# A helical minibinder against a Bacillota HTH hxlR-type protein

A lone tryptophan lay among the charged and aliphatic residues of the binding site, a helical surface of an HTH hxlR-type domain-containing protein from Bacillota. All structures and outcomes described here were computed rather than measured, and real binding may differ.

Target sequence: MLASHLKVGIGPPQRLEELKNMKKNEPMTICPCAITIAMLSSKWKILIIRELLKGTCRYRDLREQVFGVSQKMLTQSLKELEADGLVARRVYPEVPPRVEYSLTDDGNSLRPVIQVLDAWGAHYVVEKEPDYVATRLTSTRQKIVG

Starting minibinder, 78 residues: MSEETRLLMALLAQAIRDVRRDPDNIDANSDVVELAYILAVRGAKTEEADRVLQDAMEIVARQVPVVAGPLRRAYDSR

The predicted pose of the binder on its target:
């Protein structure tokens, strides 16, 4: 149930925006990037998907691995991802019950999108943050101190 | 060669091996791109570093082609 149609993808019409006698078509349904944005609308969703690309997780695993997420935000994000067909929730009848989350085929198909987001972010921060490289190497030294 | 460059080469080589073992490993793919770019921009120009960077560029061209050009330009600017 999507909100009523919107004017799309018009980049800022022109900066003299306010006078508007603009005829707008309805090209929103044609803008694929907007579809992606709508489905990945919060950082929690992107980070959850990134963890699930590594394999099936229980709720507790996601709470531990998605840094900073509250239980409220994690629960809400998982519900929305499930409703959008990207995440599957499965309950195994054990004692106590085991609940697992995994990506659907549609969710898994986002792997290249997540990879490009990672790549762009890395490129940006190495260029724009002078101290990033030193910080990055310092956090890695814990594993390979020589 | 500096210790920074040596560390970058070691980390990048490991990430390359991890992608070769599992091309869907999201962390390893991210590490190849990030570490290759850092090494290209900040690392010493040595034959060893250049060989590791060439291996990384091959991986990036296959796995994340949209950033292959920027990485190659950084390599060529060394």
């Amino acid at each position: 149930m999507l909100a009523s149609h919107l004017k799309v993808g018009i980049g800022p019409p022109q900066r003299l925006e306010e006078l508007k006698n603009m005829k707008k078509n309805e090209p929103m349904t044609i803008c694929p990037c907007a579809i992606t944005i709508a489905m990945l609308s919060s950082k929690w969703k992107i980070l959850i998907i990134r963890e699930l690309l590594k394999g099936t997780c229980r709720y507790r695993d996601l709470r531990e691995q998605v840094f900073g997420v509250s239980q409220k935000m994690l629960t809400q994000s998982l519900k929305e991802l499930e409703a959008d067909g990207l995440v599957a929730r499965r309950v195994y009848p054990e004692v106590p019950p085991r609940v697992e989350y995994s990506l659907t085929d549609d969710g898994n198909s986002l792997r290249p999108v997540i990879q490009v987001l990672d790549a762009w972010g890395a490129h940006y921060v190495v260029e724009k943050e002078p101290d990033y490289v030193a910080t990055r190497l310092t956090s890695t030294r814990q594993k390979i101190v020589g | 060669m500096s210790e920074e460059t040596r560390l970058l080469m070691a980390l990048l080589a490991q990430a390359i091996r991890d992608v070769r073992r599992d091309p869907d490993n999201i962390d390893a793919n991210s590490d190849v791109v990030e570490l290759a770019y850092i090494l290209a921009v900040r690392g010493a120009k040595t034959e060893e570093a250049d060989r590791v960077l060439q291996d990384a560029m091959e991986i990036v061209a296959r796995q994340v082609p949209v950033v292959a050009g920027p990485l190659r330009r950084a390599y060529d600017s060394r």

Each trial edited the best design so far, called the reference, and was compared with it.

## The two ends of helix 2

Judged against the starting reference, I26E greatly diminished predicted binding. The isoleucine, early in binder helix 2, had rested against target R50, K54, I114 and Q115. The glutamate variant could not be placed reliably, so its contacts offered no explanation, although burying a charge was a plausible cost.

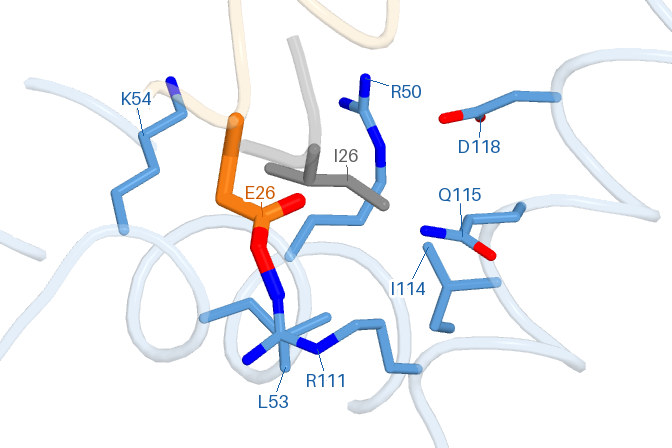
I26E, with the old side chain gray, the new one orange, and target residues including R50, K54, I114 and Q115 blue. In every panel, a dashed line is a polar contact in that particular model; the text follows the consensus of the predictions, so the two can differ.

Together, Y37F and V41K greatly improved predicted affinity, and both were carried forward. Further along helix 2, F37 kept the ring contacts with target H123 and V126 but lacked the tyrosine's hydrogen bond to E127. Binder V41 had no steady partner, whereas the longer lysine hydrogen-bonded to the backbone of target V126. This trial alone could not apportion the gain.

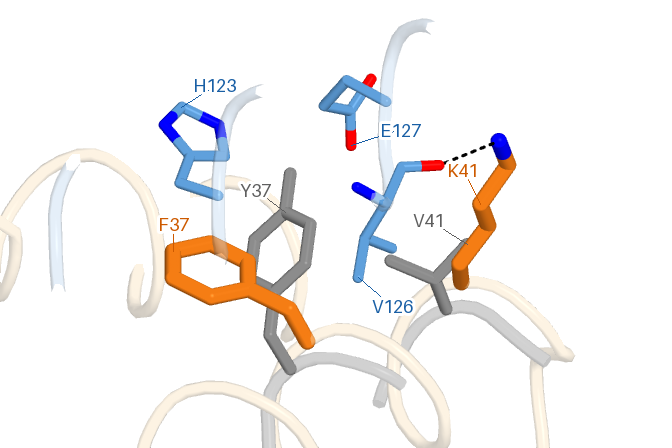
Y37F and V41K beside target H123, V126 and E127.

## Helix 1 and the periphery

With L11R and N29Q, the binder was expected to bind worse. In helix 1, L11 had touched target T140; the arginine hydrogen-bonded to the backbone of target R136 and S139 but brought its charge close to that of R136. In helix 2, Q29 turned a glancing contact with target Q115 into a hydrogen bond. Repulsion and the loss of binder E4's salt bridge to target R141 may have outweighed the new bonds, though neither edit was tested alone.

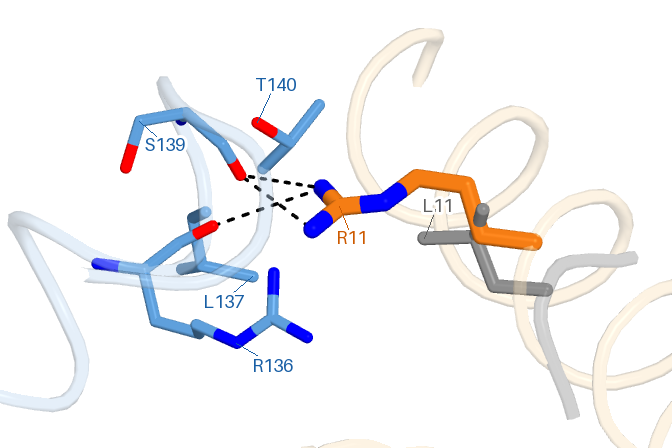
L11R beside target R136, L137, S139 and T140.

Modelled binding after D76E moved neither up nor down appreciably. Neither acid at this helix 4 position made steady contact with the target.

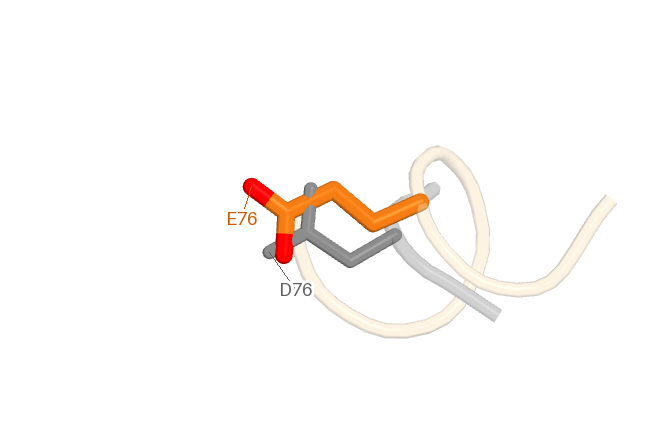
D76E, with no target residue near enough to draw.

## Helix 2 and the loop before it

D24N likely left predicted binding unchanged. Both versions of this loop residue lay against target R111 and made a backbone hydrogen bond with it, which suggested that the negative charge was dispensable.

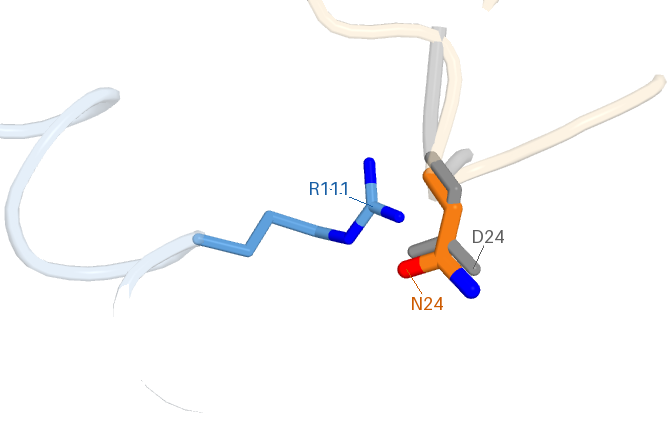
D24N beside target R111.

Relative to the reference, D24Q with E34Y conferred much weaker predicted binding. Q24 preserved the loop's contacts with target R111. In mid-helix 2, Y34 lay against target A122, V125, V126 and R136, but gave up the glutamate's hydrogen bond to Y132 and salt bridge with R136. Losing those polar partners seemed the likelier cause, although the edits were not separated.

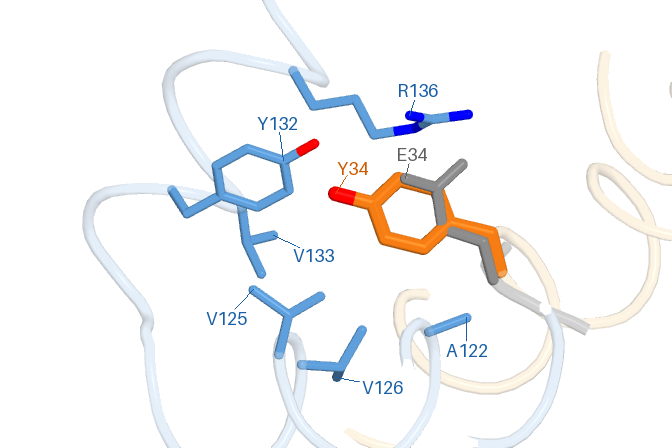
E34Y among target A122, V125, V126, Y132 and R136.

The reversion F37Y sharply weakened predicted affinity, which isolated the value of phenylalanine when K41 was present. Both rings met target H123 and V126, so ring contacts did not explain the difference. Binder K41, however, exchanged its bond to the target V126 backbone for a salt bridge with E127. The hydroxyl may have been costly to bury, or may have disturbed the neighbouring lysine.

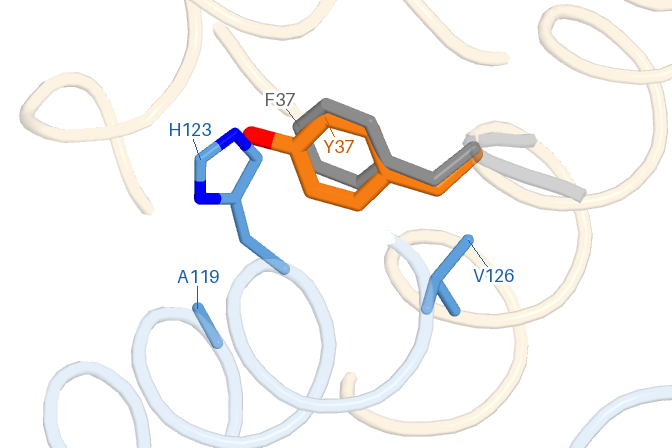
F37Y beside target A119, H123 and V126.

## The end of helix 2 and helix 3

Once R42L was made, the binder was expected to bind better, and this variant became the reference. Late in helix 2, the arginine had only grazed target V133 and L137, whereas leucine settled against both. A nonpolar side chain presumably suited this aliphatic patch better than a flexible, charged one.

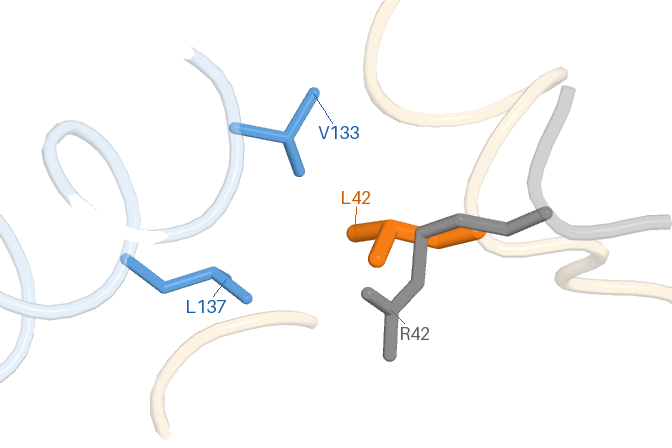
R42L beside target V133 and L137.

Computed binding held about level after E47P. Neither residue at this helix 3 position engaged the target steadily, and the fold apparently tolerated proline there.

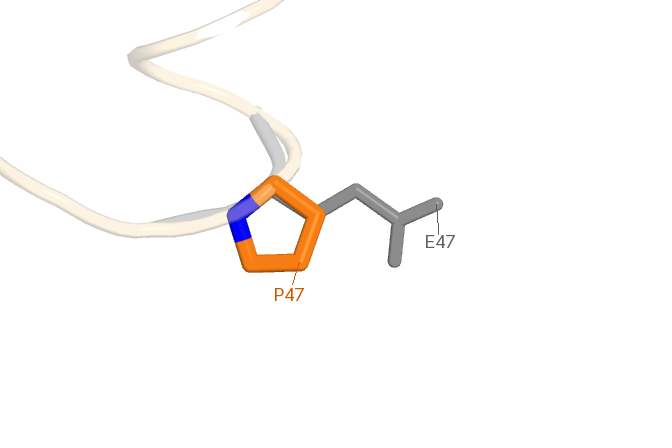
E47P, with no target residue close enough to show.

## The start of helix 2 and the face of helix 1

For I26W, the prediction was worse binding. Tryptophan retained the isoleucine's neighbours and also reached target L53 and D118, but binder D27 lost its salt bridge with target R50, and binder K41 its bond to the target V126 backbone. The bulky ring may have won its extra contact by unseating the helix.

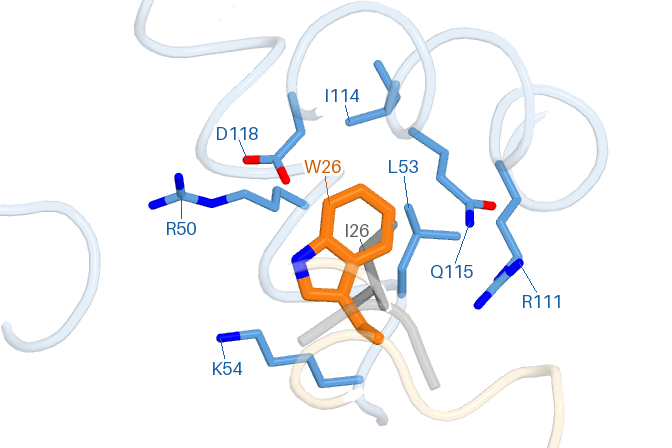
I26W among target R50, L53, K54, I114, Q115 and D118.

Against the reference, E4I with I26M diminished predicted binding. In helix 1, I4 touched target L137, T140 and R141 but could not keep the glutamate's salt bridge with R141. M26 contacted target L53 in place of K54, and binder L42 lost touch with target V133. Either edit could have been responsible.

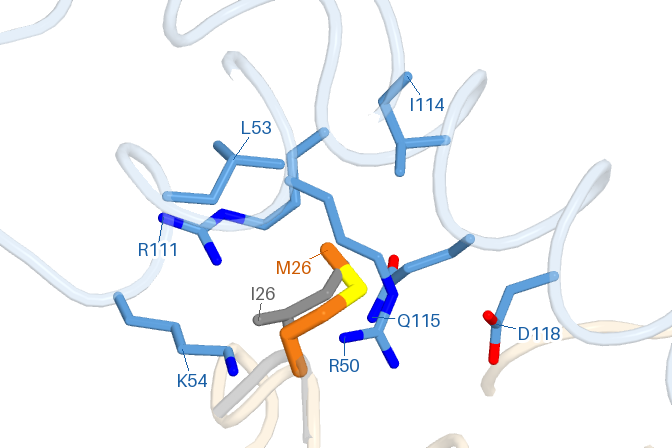
I26M among target R50, L53, K54, I114 and Q115.

E4S with D24N left predicted affinity essentially as it was. The serine touched target L137 and replaced the salt bridge to R141 with a hydrogen bond. N24 kept the backbone hydrogen bond with target R111 but lacked the salt bridge that D24 made in this reference. Neither charge pair appeared essential.

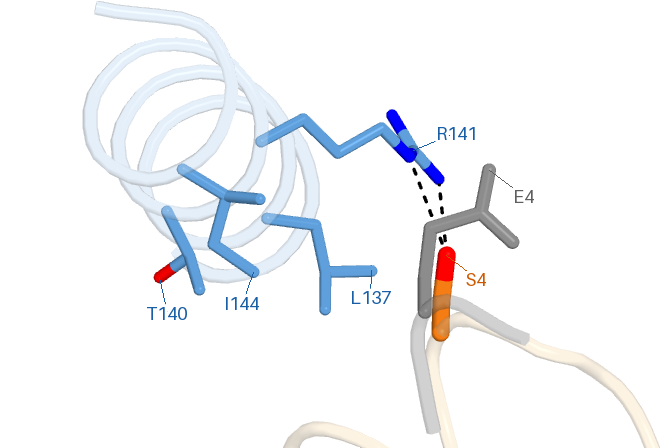
E4S beside target L137, T140, R141 and I144.

With S30P, the binder was predicted to bind worse. Both residues lay against target D118, so that contact did not account for the loss. Proline lacks the amide hydrogen used in helical hydrogen bonding and may have distorted helix 2, further along which K41 lost its packing against target V126.

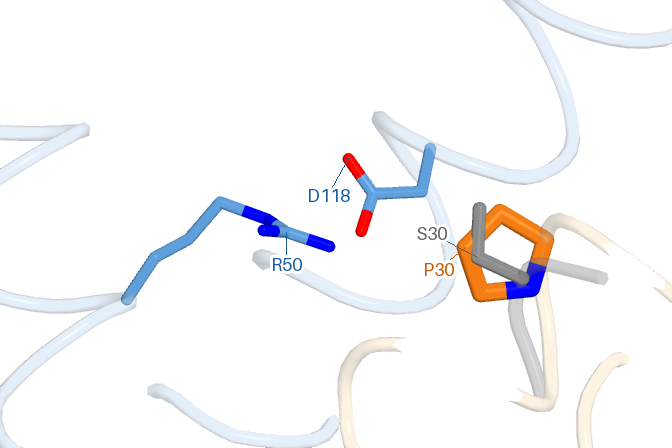
S30P beside target R50 and D118.

Modelled binding hardly moved after L8A. The helix 1 leucine had contacted target T140, while alanine only brushed L137. New contacts, including binder L7 with target L137 and binder L11 with target T140, may have compensated.

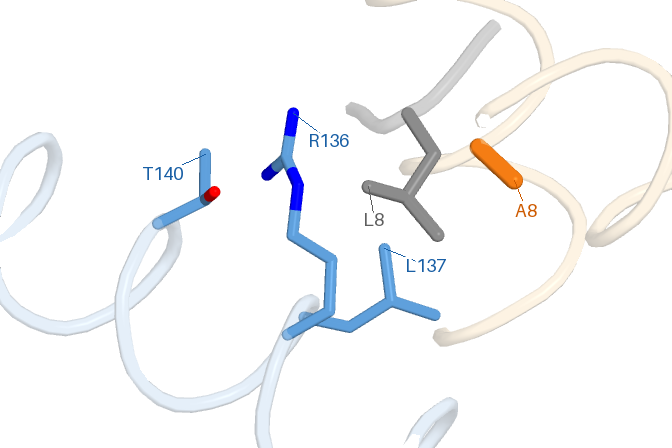
L8A beside target R136, L137 and T140.

The forecast for E4F with D27Y was much worse binding. F4 lay against target L137 and R141 without the salt bridge. In helix 2, Y27 hydrogen-bonded to target E51 and still touched R50 and K54, but forfeited the aspartate's salt bridges to them, and binder I26 lost contact with both. Since the charge at position 4 had appeared dispensable, disruption at this basic patch was the likelier, though unproven, cause.

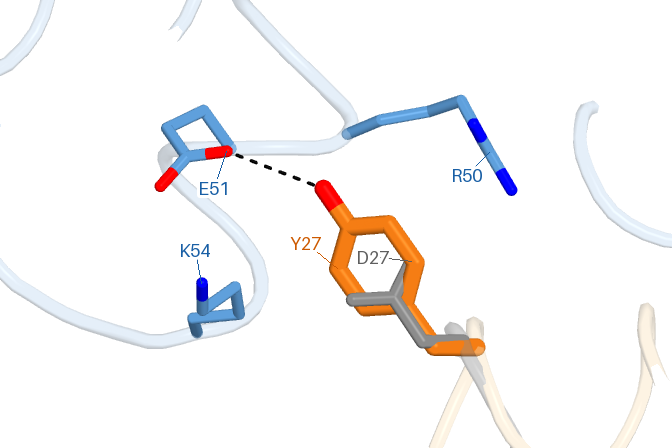
D27Y beside target R50, E51 and K54.

Compared with the reference, L7Y with S30E conferred no clear change in predicted binding. In helix 1, tyrosine kept the leucine's contacts with target T140 and I144. E30 gained a salt bridge with target R50 but sat close to the like-charged D118, so attraction and repulsion may have cancelled.

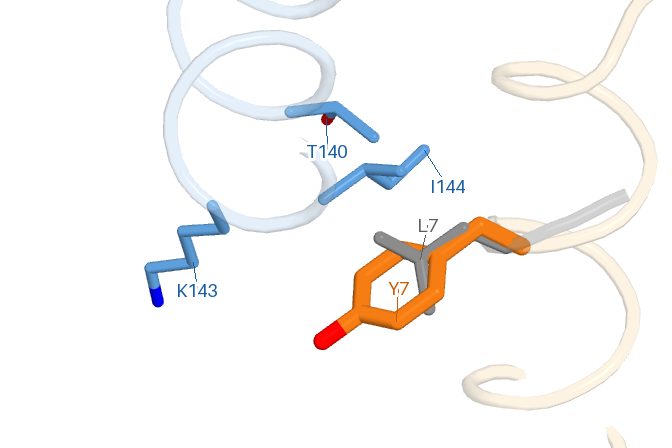
L7Y beside target T140, K143 and I144.

I26R severely weakened predicted affinity. The arginine formed a salt bridge with target D118, but left I114 and Q115 and placed a positive charge beside R50 and K54. Binder D27 also lost its bridge to target R50. Taken with the glutamate, tryptophan and methionine variants, this suggested a preference for a compact, uncharged side chain.

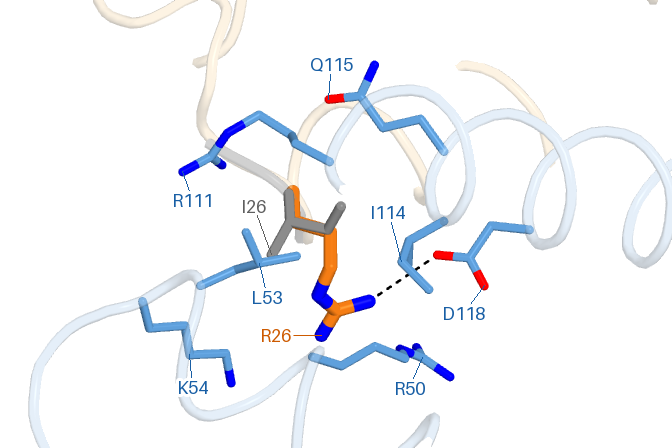
I26R among target R50, K54, I114, Q115 and D118.

## The loop after helix 3

With Q63A and V64P, the binder was expected to bind far worse. At the end of helix 3, alanine removed the glutamine's faint contact with target Q115. In the adjoining loop, V64 had rested on target Q115 and A119, whereas proline met V116 instead. Its rigid backbone may have reshaped the loop, but the pairing left the cause unresolved.

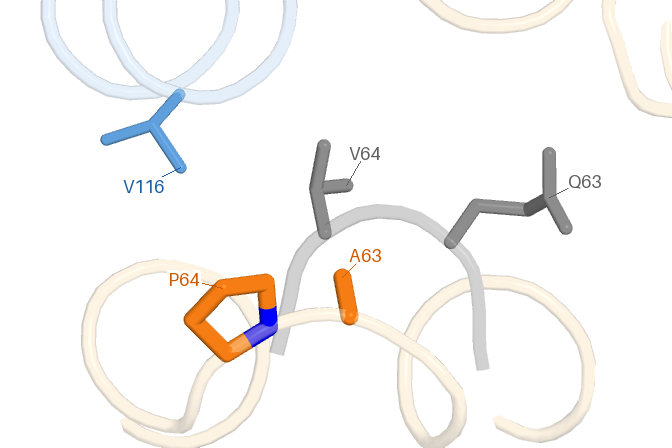
V64P and Q63A near target V116, with the old binder laid onto the new pose.

## The interface as a whole

The best design carried Y37F, V41K and R42L. Its predicted binding was far better than that of the start, and its interface was modelled with confidence.

Final sequence: MSEETRLLMALLAQAIRDVRRDPDNIDANSDVVELAFILAKLGAKTEEADRVLQDAMEIVARQVPVVAGPLRRAYDSR

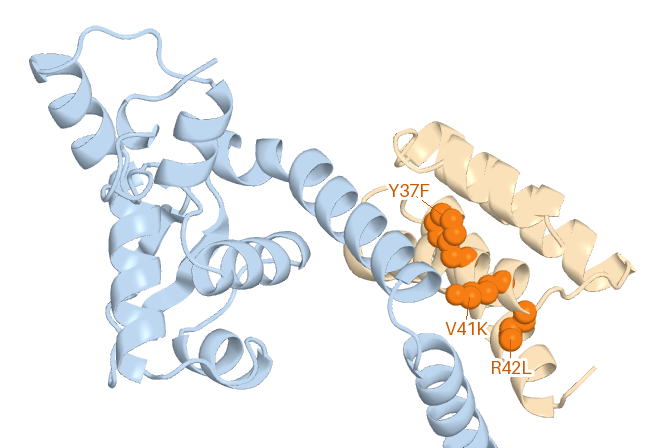
The final complex, with the target pale blue, the binder pale orange and the side chains that differ from the start as orange spheres.

The predictions favored an interface carried by binder helix 2. Near its start, they preferred a compact hydrophobic I26 against target R50, K54, I114 and Q115, with an acidic D27 pairing with the basic residues. Midway, they favored an acidic E34 facing target Y132 and R136, although the evidence for both acids came from paired edits. Toward its end, they preferred a ring without a hydroxyl, F37, against target H123 and V126, and an aliphatic L42 against target V133 and L137. Binder K41, bonded to the target V126 backbone, and the nonpolar loop residue V64 also belonged to the favored arrangement, though neither was tested alone.

Binder positions 4, 7, 8 and 24 accepted some substitutions, as did the noncontacting 47 and 76. The predictions argued against charge or bulk at 26, proline at 30 and tyrosine at 37. Less directly, they disfavored aromatic replacements for the acids at 27 and 34, arginine at 11 and proline at 64. Added contacts were no guarantee of better predicted binding, particularly when they displaced the salt bridges of helix 2.